The site on this target, a bacterial thioredoxin family protein, poses a mixed chemical problem. A helix rich in small and nonpolar residues lies beside a strand with backbone groups available for hydrogen bonding, and charges of both signs sit nearby. A binder has to cover the greasy parts without leaving polar groups buried and unpaired.

The target sequence is: MQFIVYTKKGDAMTMAIVGQIRSLLSGKGLTAQVQLVDDPNLLAMNGIESTPTVVLDGMPICQGYIPSRTELERAVDRQIKALASRDHDKEESSSLYGQNRRR

The starting binder is a nanobody: QVQLVESGGGLVQAGGSLRLSCAASGSTSNIAYMGWYRQAPGKQRELVAVIASDGATNYADSVEGRSTISSDNAKNTVYLQLSSLKPEDTAVYYCNADVFVSRSSGILDPYWGQGTQVTVSS

The two are predicted to dock like this:
Amino acid sequence: MQFIVYTKKGDAMTMAIVGQIRSLLSGKGLTAQVQLVDDPNLLAMNGIESTPTVVLDGMPICQGYIPSRTELERAVDRQIKALASRDHDKEESSSLYGQNRRR
Amino acid sequence: QVQLVESGGGLVQAGGSLRLSCAASGSTSNIAYMGWYRQAPGKQRELVAVIASDGATNYADSVEGRSTISSDNAKNTVYLQLSSLKPEDTAVYYCNADVFVSRSSGILDPYWGQGTQVTVSS
């Protein structure tokens, strides 16, 4: 599980996003990598038009606003469920060919 | 390669105040954020407050208006002032530093202190 937080340097409100992520993960007994991106050139290269933008495993949670605790928690819960469903589907369905064949 | 040492915990009566200190040493130039977390018995660790290297701050709702996080950059030390303490503030308080592995990657490695006990009696 990986979070990417796109932000501006020195933005106090967006800096708390990392702390909220760590608090949520601790409460669920999970770990994740957190990456902070505040270089304007990297924001442009990644197509980030507004900050903050929070991405979980390639899926945007929010774009251009600070996510609520509830939004972060829903995104984490959905990703946990998606990962569990993926593992279950791979076990019961074809495994040899199954990379990127279905959504 | 960051070491964190907490101090200032102890026993205090409800309504009282306490100041916690966290001194960072080692390779401190890449610290992005420092923060305080707390863990009550049988519960998970929760965020209390965070401060960035440029002085920007944020607080958990549970302590907003009753806490102040500040830094002394010359000493690589972060302080948490707690006031109007309640028995439910009883916990082990941990200092955290999020350190860039490299600034170009943006990947953060968390470092933790050993914790300092705060006990609030009624």
């Amino acid at each position: 599980m990986q979070f990417i937080v796109y932000t501006k340097k020195g933005d106090a409100m967006t800096m708390a996003i990392v702390g909220q992520i760590r608090s949520l993960l601790s409460g669920k007994g999970l770990t994740a990598q957190v990456q902070l991106v505040d270089d304007p050139n990297l924001l442009a290269m990644n197509g980030i038009e507004s900050t903050p933008t929070v991405v979980l495993d390639g899926m945007p949670i929010c774009q251009g606003y600070i996510p609520s605790r509830t939004e972060l928690e829903r995104a984490v819960d959905r990703q946990i469920k998606a990962l569990a469903s993926r593992d279950h589907d791979k076990e019961e369905s074809s495994s040899l060919y199954g990379q990127n064949r279905r959504r | 390669q960051v070491q964190l040492v907490e101090s200032g915990g102890g026993l205090v009566q409800a309504g009282g105040s306490l100041r916690l200190s966290c001194a960072a040493s080692g390779s401190t130039s890449n610290i992005a954020y420092m923060g305080w977390y707390r863990q009550a018995p049988g519960k998970q660790r929760e965020l209390v407050a965070v401060i960035a290297s440029d002085g920007a701050t944020n607080y958990a709702d549970s302590v907003e208006g009753r806490s102040t996080i500040s830094s002394d950059n010359a000493k690589n030390t972060v302080y948490l002032q707690l006031s109007s303490l309640k028995p439910e503030d009883t916990a082990v308080y941990y200092c955290n530093a999020d350190v860039f592995v490299s600034r170009s990657s943006g990947i953060l490695d968390p470092y933790w202190g050993q914790g300092t006990q705060v006990t609030v009696s009624s």

Numbering runs sequentially along each chain and follows no antibody scheme. All structures and all gains or losses in binding are computed, and none has been checked by experiment. Each trial modifies the incumbent, the best design so far, and is compared with it.

Trial 1 is A52S+F100M+P110E. In the binder, Ala52 of CDR2 rests on target Met15, while Phe100 and Pro110 of CDR3 lie against target Leu36 and Arg22, respectively. The variant ranks higher and becomes the incumbent. In a shifted pose, Ser52 meets target Gly10, Met100 only grazes Leu36 and Asp38, and Glu110 forms a salt bridge with Arg22. Framework Tyr37 and Gln44 gain hydrogen bonds to target Arg22 and Ser23. The new charge pair is a plausible contributor, though no substitution is isolated.

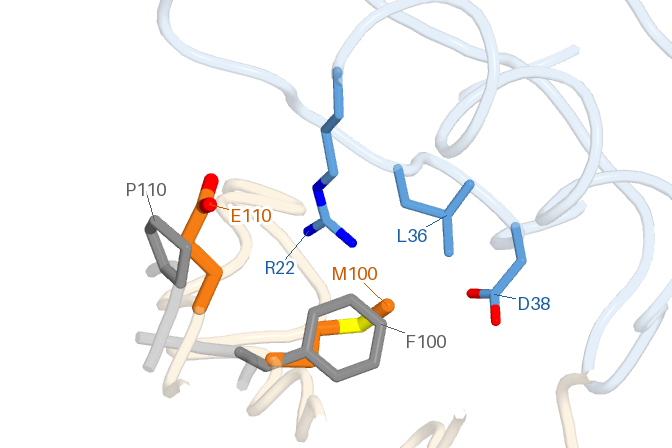
P110E and F100M near target Arg22, Leu36 and Asp38, with old side chains gray, new ones orange and target residues blue. The close-ups each come from a single predicted structure, whose polar contacts are dashed; the text goes by what most predictions agree on, which may be fewer bonds.

Trial 2 makes L108F in CDR3, where leucine touches target Leu36 and shares a backbone hydrogen bond with Val34. The predicted effect is negative. Phe108 still reaches Leu36, but the backbone bond disappears, as does the contact of binder Ile107 with target Gln33. The ring may be levering the loop off the strand.

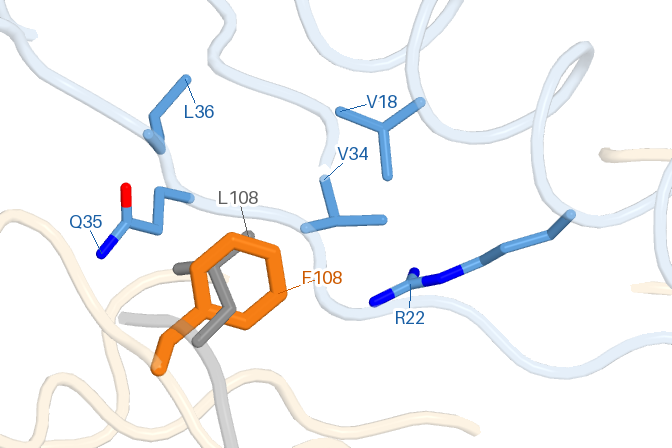
L108F among target Val18, Arg22, Val34, Gln35 and Leu36.

Trial 3 tests N58W in CDR2, replacing an asparagine that contacts target Ala12 and Met13. The ranking is essentially unchanged, so the incumbent stays. Tryptophan extends the contact to Ala16 and binder Leu47 reaches target Gly19, but binder Ser52 leaves Gly10. Gains and losses may cancel.

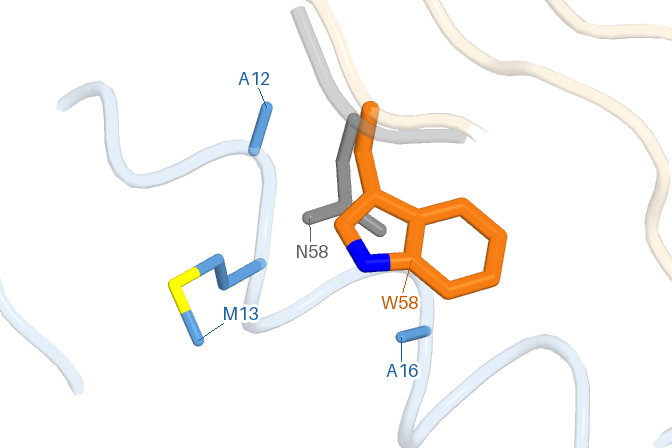
N58W beside target Ala12, Met13 and Ala16.

Trial 4 combines Y33N+S52R+L108F. Tyr33 of CDR1 covers target Met15 and Leu36 and hydrogen-bonds to the Asp11 backbone; Ser52 touches Gly10, and Leu108 holds the strand at Val34 and Leu36. The variant ranks far lower. It cannot be placed reliably on the target, so there are no new contacts to interpret. L108F is already unfavorable alone, and the other substitutions may add to the damage.

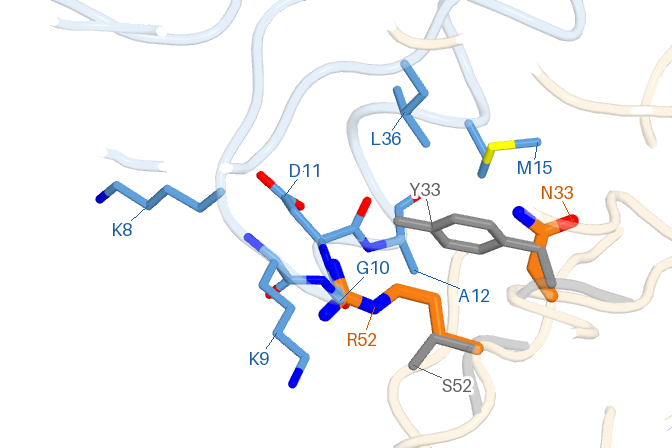
S52R and Y33N laid onto the earlier design's pose, near target Gly10, Asp11, Met15 and Leu36.

Trial 5 is T57W+M100V+E110Y. Binder Thr57 brushes target Ala12, Met100 brushes Leu36 and Asp38, and Glu110 pairs with Arg22. This set is predicted to impair binding severely, and no dependable pose emerges. Removing the carboxylate that faces Arg22 is one suspect, but the new bulk at position 57 could also matter.

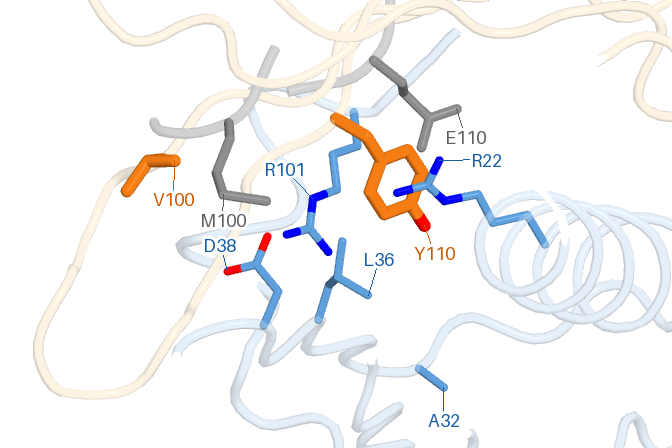
E110Y and M100V with target Arg22, Leu36 and Asp38.

Trial 6 introduces Y33F+S52A+D54P+L108W. Binder Tyr33 contacts target Asp11, Met15 and Leu36, Ser52 and more faintly Asp54 meet Gly10, and Leu108 lies along Val34 and Leu36. The predicted effect is strongly negative. The nanobody moves to another surface, with Phe33 on target Lys81 and Ala82, Ala52 on Ser85, Pro54 hydrogen-bonded through backbone to His88, and Trp108 on Arg78. The move suggests that the original fit is spoiled.

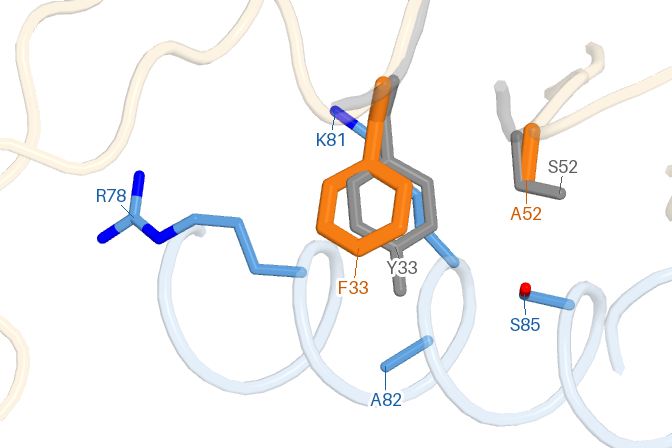
Y33F and S52A, with the old binder laid onto the new pose, near target Arg78, Lys81, Ala82 and Ser85.

Trial 7 tries Y33T+R103T+E110R. Binder Tyr33 has the same partners as before, Arg103 pairs with target Asp38 while sitting close to the like-charged Lys9, and Glu110 pairs with Arg22. The result ranks much lower, with no trustworthy placement. Both salt bridges lose their binder partner, and arginine at 110 would presumably repel target Arg22.

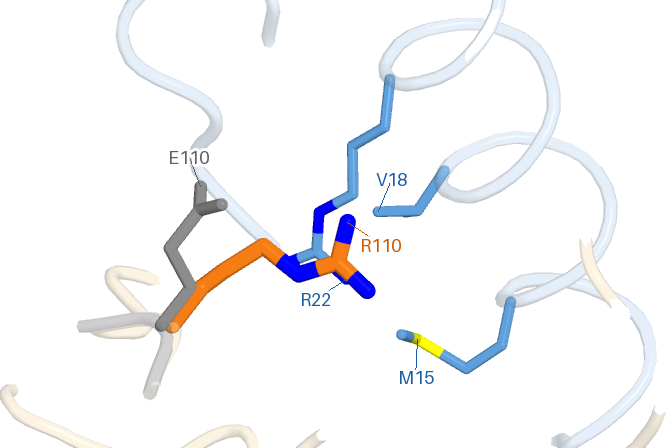
E110R laid onto the earlier design's pose, near target Met15, Val18 and Arg22.

Trial 8 makes S105T in CDR3, at a serine with a backbone hydrogen bond to target Gln35. The predicted effect is neutral, and the substitution is not kept. Threonine preserves the bond, and binder Tyr33 picks up target Gly10. A bond made through backbone probably cares little about an extra methyl group.

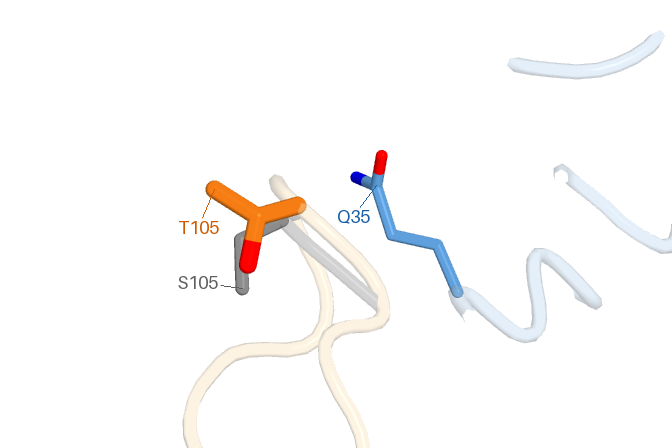
S105T beside target Gln35.

Trial 9 is D98E, lengthening a CDR3 side chain that forms a salt bridge with target Arg22. It is predicted to improve binding and gives the new incumbent. The bridge survives while the pose shifts: binder Tyr33 trades target Leu36 for Val18, Ser52 reaches Met15, and Leu47 gains a backbone hydrogen bond to Ser23. The hydrogen bonds from framework Tyr37 and Gln44 are lost. The extra methylene probably lets the nanobody settle differently on the helix while keeping the charge pair.

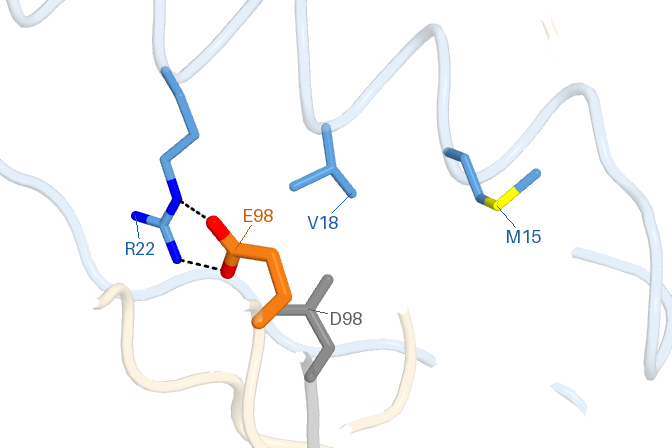
D98E with target Met15, Val18 and Arg22.

Trial 10 tests L108I. Binder Leu108 now nestles against target Val18 and Leu36, with backbone hydrogen bonds to Arg22 and Val34. The isomer ranks lower. It retains all of these and adds contact with Val34, while binder Leu47 gains target Ala16 but loses its bond to Ser23. The contacts do not clearly explain the drop; given L108F as well, this spot appears selective for leucine's shape.

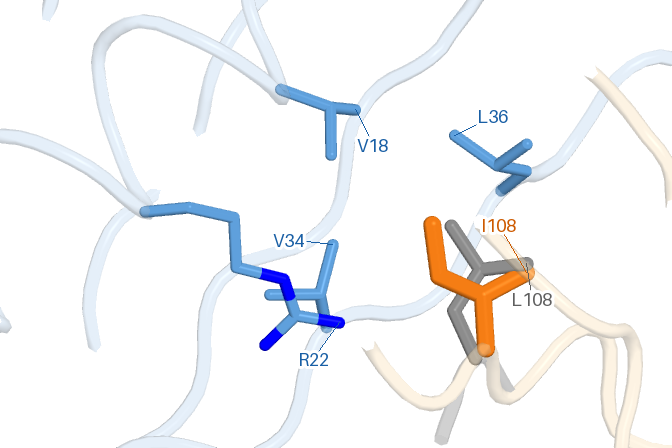
L108I among target Val18, Arg22, Val34 and Leu36.

Trial 11 places G106D in CDR3, where glycine bonds backbone to backbone with target Leu36. The substitution is predicted to impair binding. Asp106 keeps the bond and touches Leu36, but brings its carboxylate close to target Asp38. Repulsion is the likely cost, perhaps along with the loss of glycine's conformational freedom.

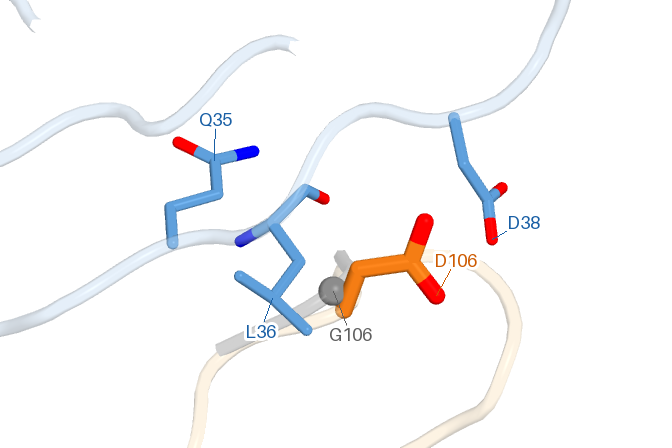
G106D near target Gln35, Leu36 and Asp38.

Trial 12 makes S52M at the binder serine now touching target Met15. Here the predicted effect is negative. Methionine spans target Gly10, Ala12 and Met15, and binder Asn58 and Leu47 gain helix contacts. However, binder Val50 loses Met15 and Leu47 loses its bond to Ser23, so the longer side chain may be displacing its neighbors.

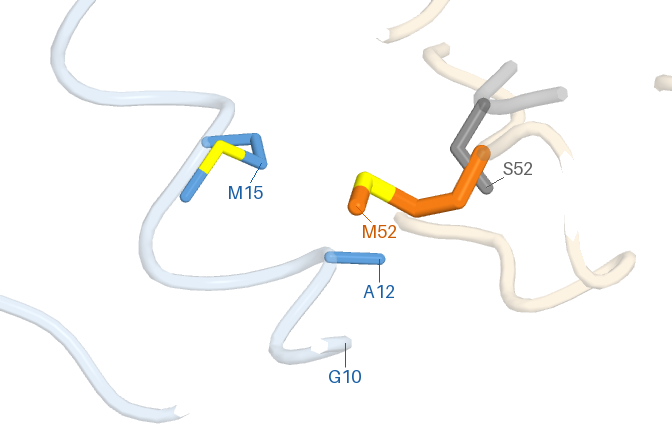
S52M against target Gly10, Ala12 and Met15.

Trial 13 tries S52N at the same contact with target Met15. It ranks about level with the incumbent, which stays. Asparagine keeps that contact and adds nothing, suggesting that a compact polar residue fits where methionine is too long.

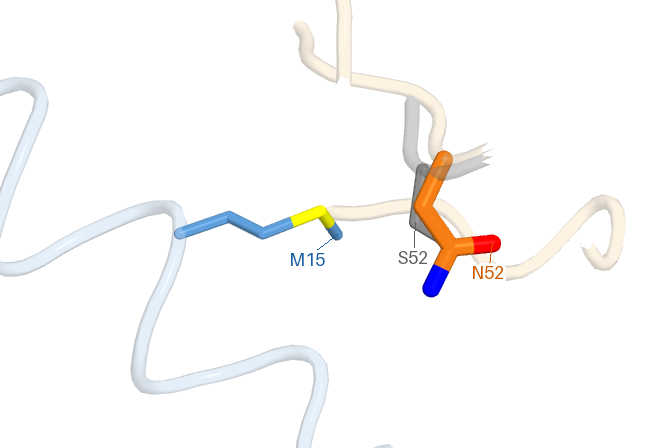
S52N beside target Met15.

Trial 14 is T28I+S52A+E98D+M100P. Thr28 of CDR1 has no persistent target partner, Ser52 touches target Met15, Glu98 pairs with Arg22, and Met100 skims Leu36. The combination ranks far lower. Ile28 and Pro100 make no lasting contact, Ala52 meets Gly10, and Asp98 touches Met15 while keeping the bridge. The pose shifts, restoring the Tyr37 and Gln44 hydrogen bonds but separating binder Tyr33 from Val18, Leu47 from Ser23 and Ile107 from Gln33. Undoing D98E probably contributes, and proline may distort CDR3.

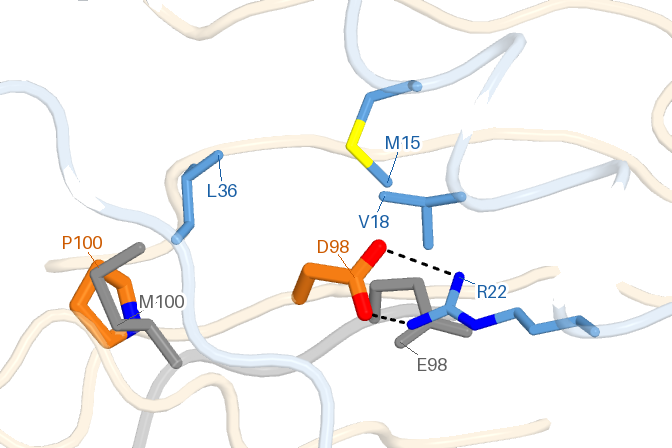
E98D and M100P with target Met15, Val18, Arg22 and Leu36.

Trial 15 returns to N58W, with binder Asn58 now only glancing off target Ala12, Met15 and Ala16. This time the predicted effect is positive, and the variant becomes the incumbent. Trp58 sits firmly on Ala16, although binder Ser52 loses Met15. The background differs from trial 3 only by D98E, so the shifted pose likely leaves a gap that the indole can fill.

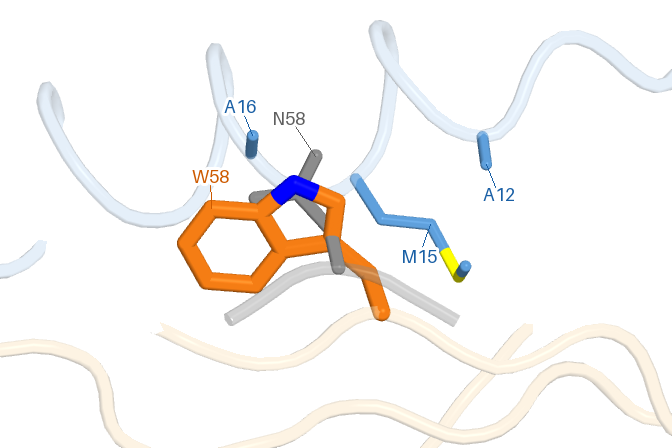
N58W over target Ala12, Met15 and Ala16.

Trial 16 combines V50W+E98Q+S105N+I107S. Binder Val50 touches target Met15, Glu98 lies on Val18 and pairs with Arg22, Ser105 bonds to Gln35, and Ile107 covers Gln33 and Gln35. Predicted binding is heavily impaired. Trp50 contacts Met15 and Gly19 and bonds to the Met15 backbone, and Asn105 keeps the Gln35 bond. Gln98, though, offers Arg22 a neutral hydrogen bond in place of the bridge, and Ser107 scarcely reaches the strand. Binder Tyr37 and Trp112 also leave Arg22, and Leu108 leaves Val18. Lost charge pairing and lost nonpolar cover may both count.

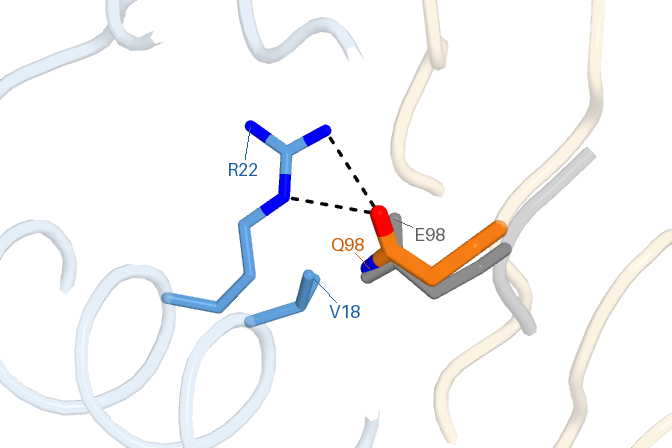
E98Q near target Val18 and Arg22.

Trial 17 introduces Y33I+W58M+E98Y+I107N. Binder Tyr33 rests on target Met15 and Val18, Trp58 on Ala16, Glu98 on Val18 and Arg22, and Ile107 on Gln33 and Gln35. The variant ranks much lower, and its pose is too uncertain to read. It removes residues favored individually at 58 and 98, though the blame cannot be apportioned.

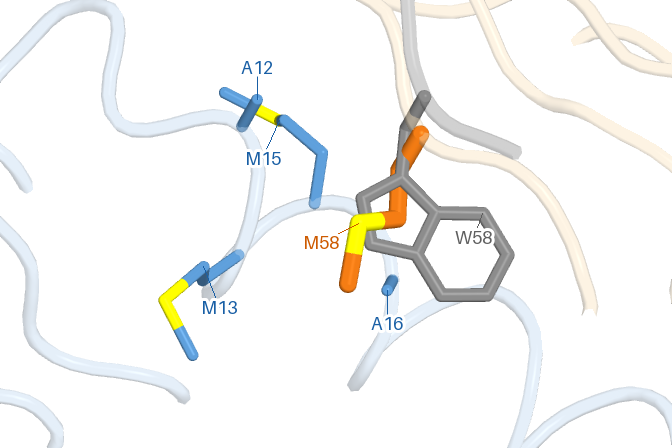
W58M with target Ala12, Met13, Met15 and Ala16.

Trial 18 is T28I+Y33A+A56S+S105T. Binder Thr28 has no regular partner, Tyr33 touches target Met15 and Val18, Ala56 of CDR2 grazes Met15, and Ser105 bonds to Gln35. The predicted effect is strongly positive, and this becomes the incumbent. Ile28 remains out of contact, Ala33 keeps Met15, Thr105 keeps its bond, and Ser56 hydrogen-bonds to the Ala12 backbone. Binder Val50 gains target Ala12 and Ala16, and Leu47 gains Gln20, while Tyr37 leaves Arg22. Removing the tyrosine ring may let CDR2 approach the helix, with serine securing it, but neither substitution is tested alone.

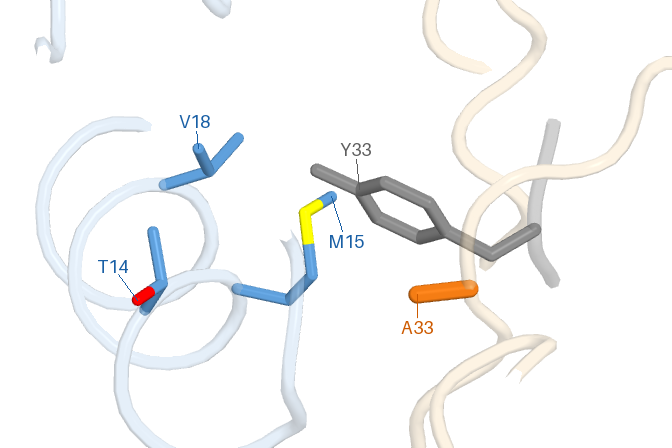
Y33A beside target Thr14, Met15 and Val18.

That design is the overall best and ranks far higher than the start, with a confidently modelled interface. It carries T28I+Y33A+A52S+A56S+N58W+D98E+F100M+S105T+P110E.

Its sequence is: QVQLVESGGGLVQAGGSLRLSCAASGSISNIAAMGWYRQAPGKQRELVAVISSDGSTWYADSVEGRSTISSDNAKNTVYLQLSSLKPEDTAVYYCNAEVMVSRSTGILDEYWGQGTQVTVSS

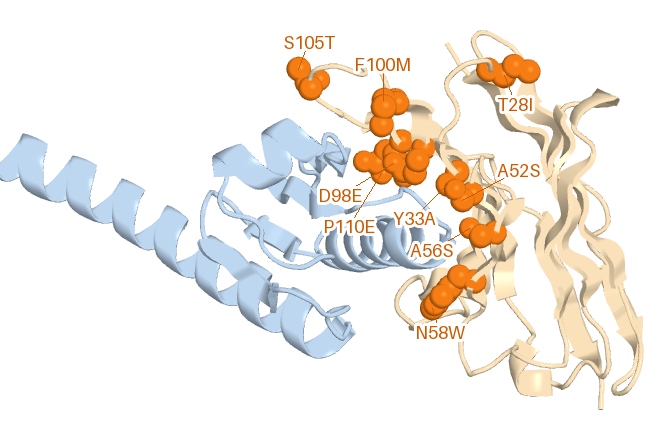
The whole final complex, with the target pale blue, the binder pale orange and side chains that differ from the start as orange spheres.

For this target, the predictions favor acidic partners for its Arg22: glutamate at binder position 98, where it outranks aspartate, and probably at 110 too. Along the target strand from Gln33 to Leu36, they favor a CDR3 that maintains backbone hydrogen bonds, with serine or threonine at 105, glycine at 106 and leucine at 108. Ile107 supplies nonpolar cover there, although it is never varied alone.

On the target helix, the best model spreads binder Leu47, Val50 and, given Glu98, Trp58 over the surface running from Ala12 to Gln20. Small residues sit close by: Ala33 against target Met15, and Ser52 and Ser56 bonding to the backbone of target Gly10 and Ala12. At the rim, binder Asp54 pairs with target Lys9, and Gln44 bonds to Arg69.

The predictions argue against aspartate at binder position 106 near target Asp38, methionine at 52, and phenylalanine or isoleucine at 108. They also warn against removing or reversing the charges facing target Arg22, though that evidence comes only from combined substitutions.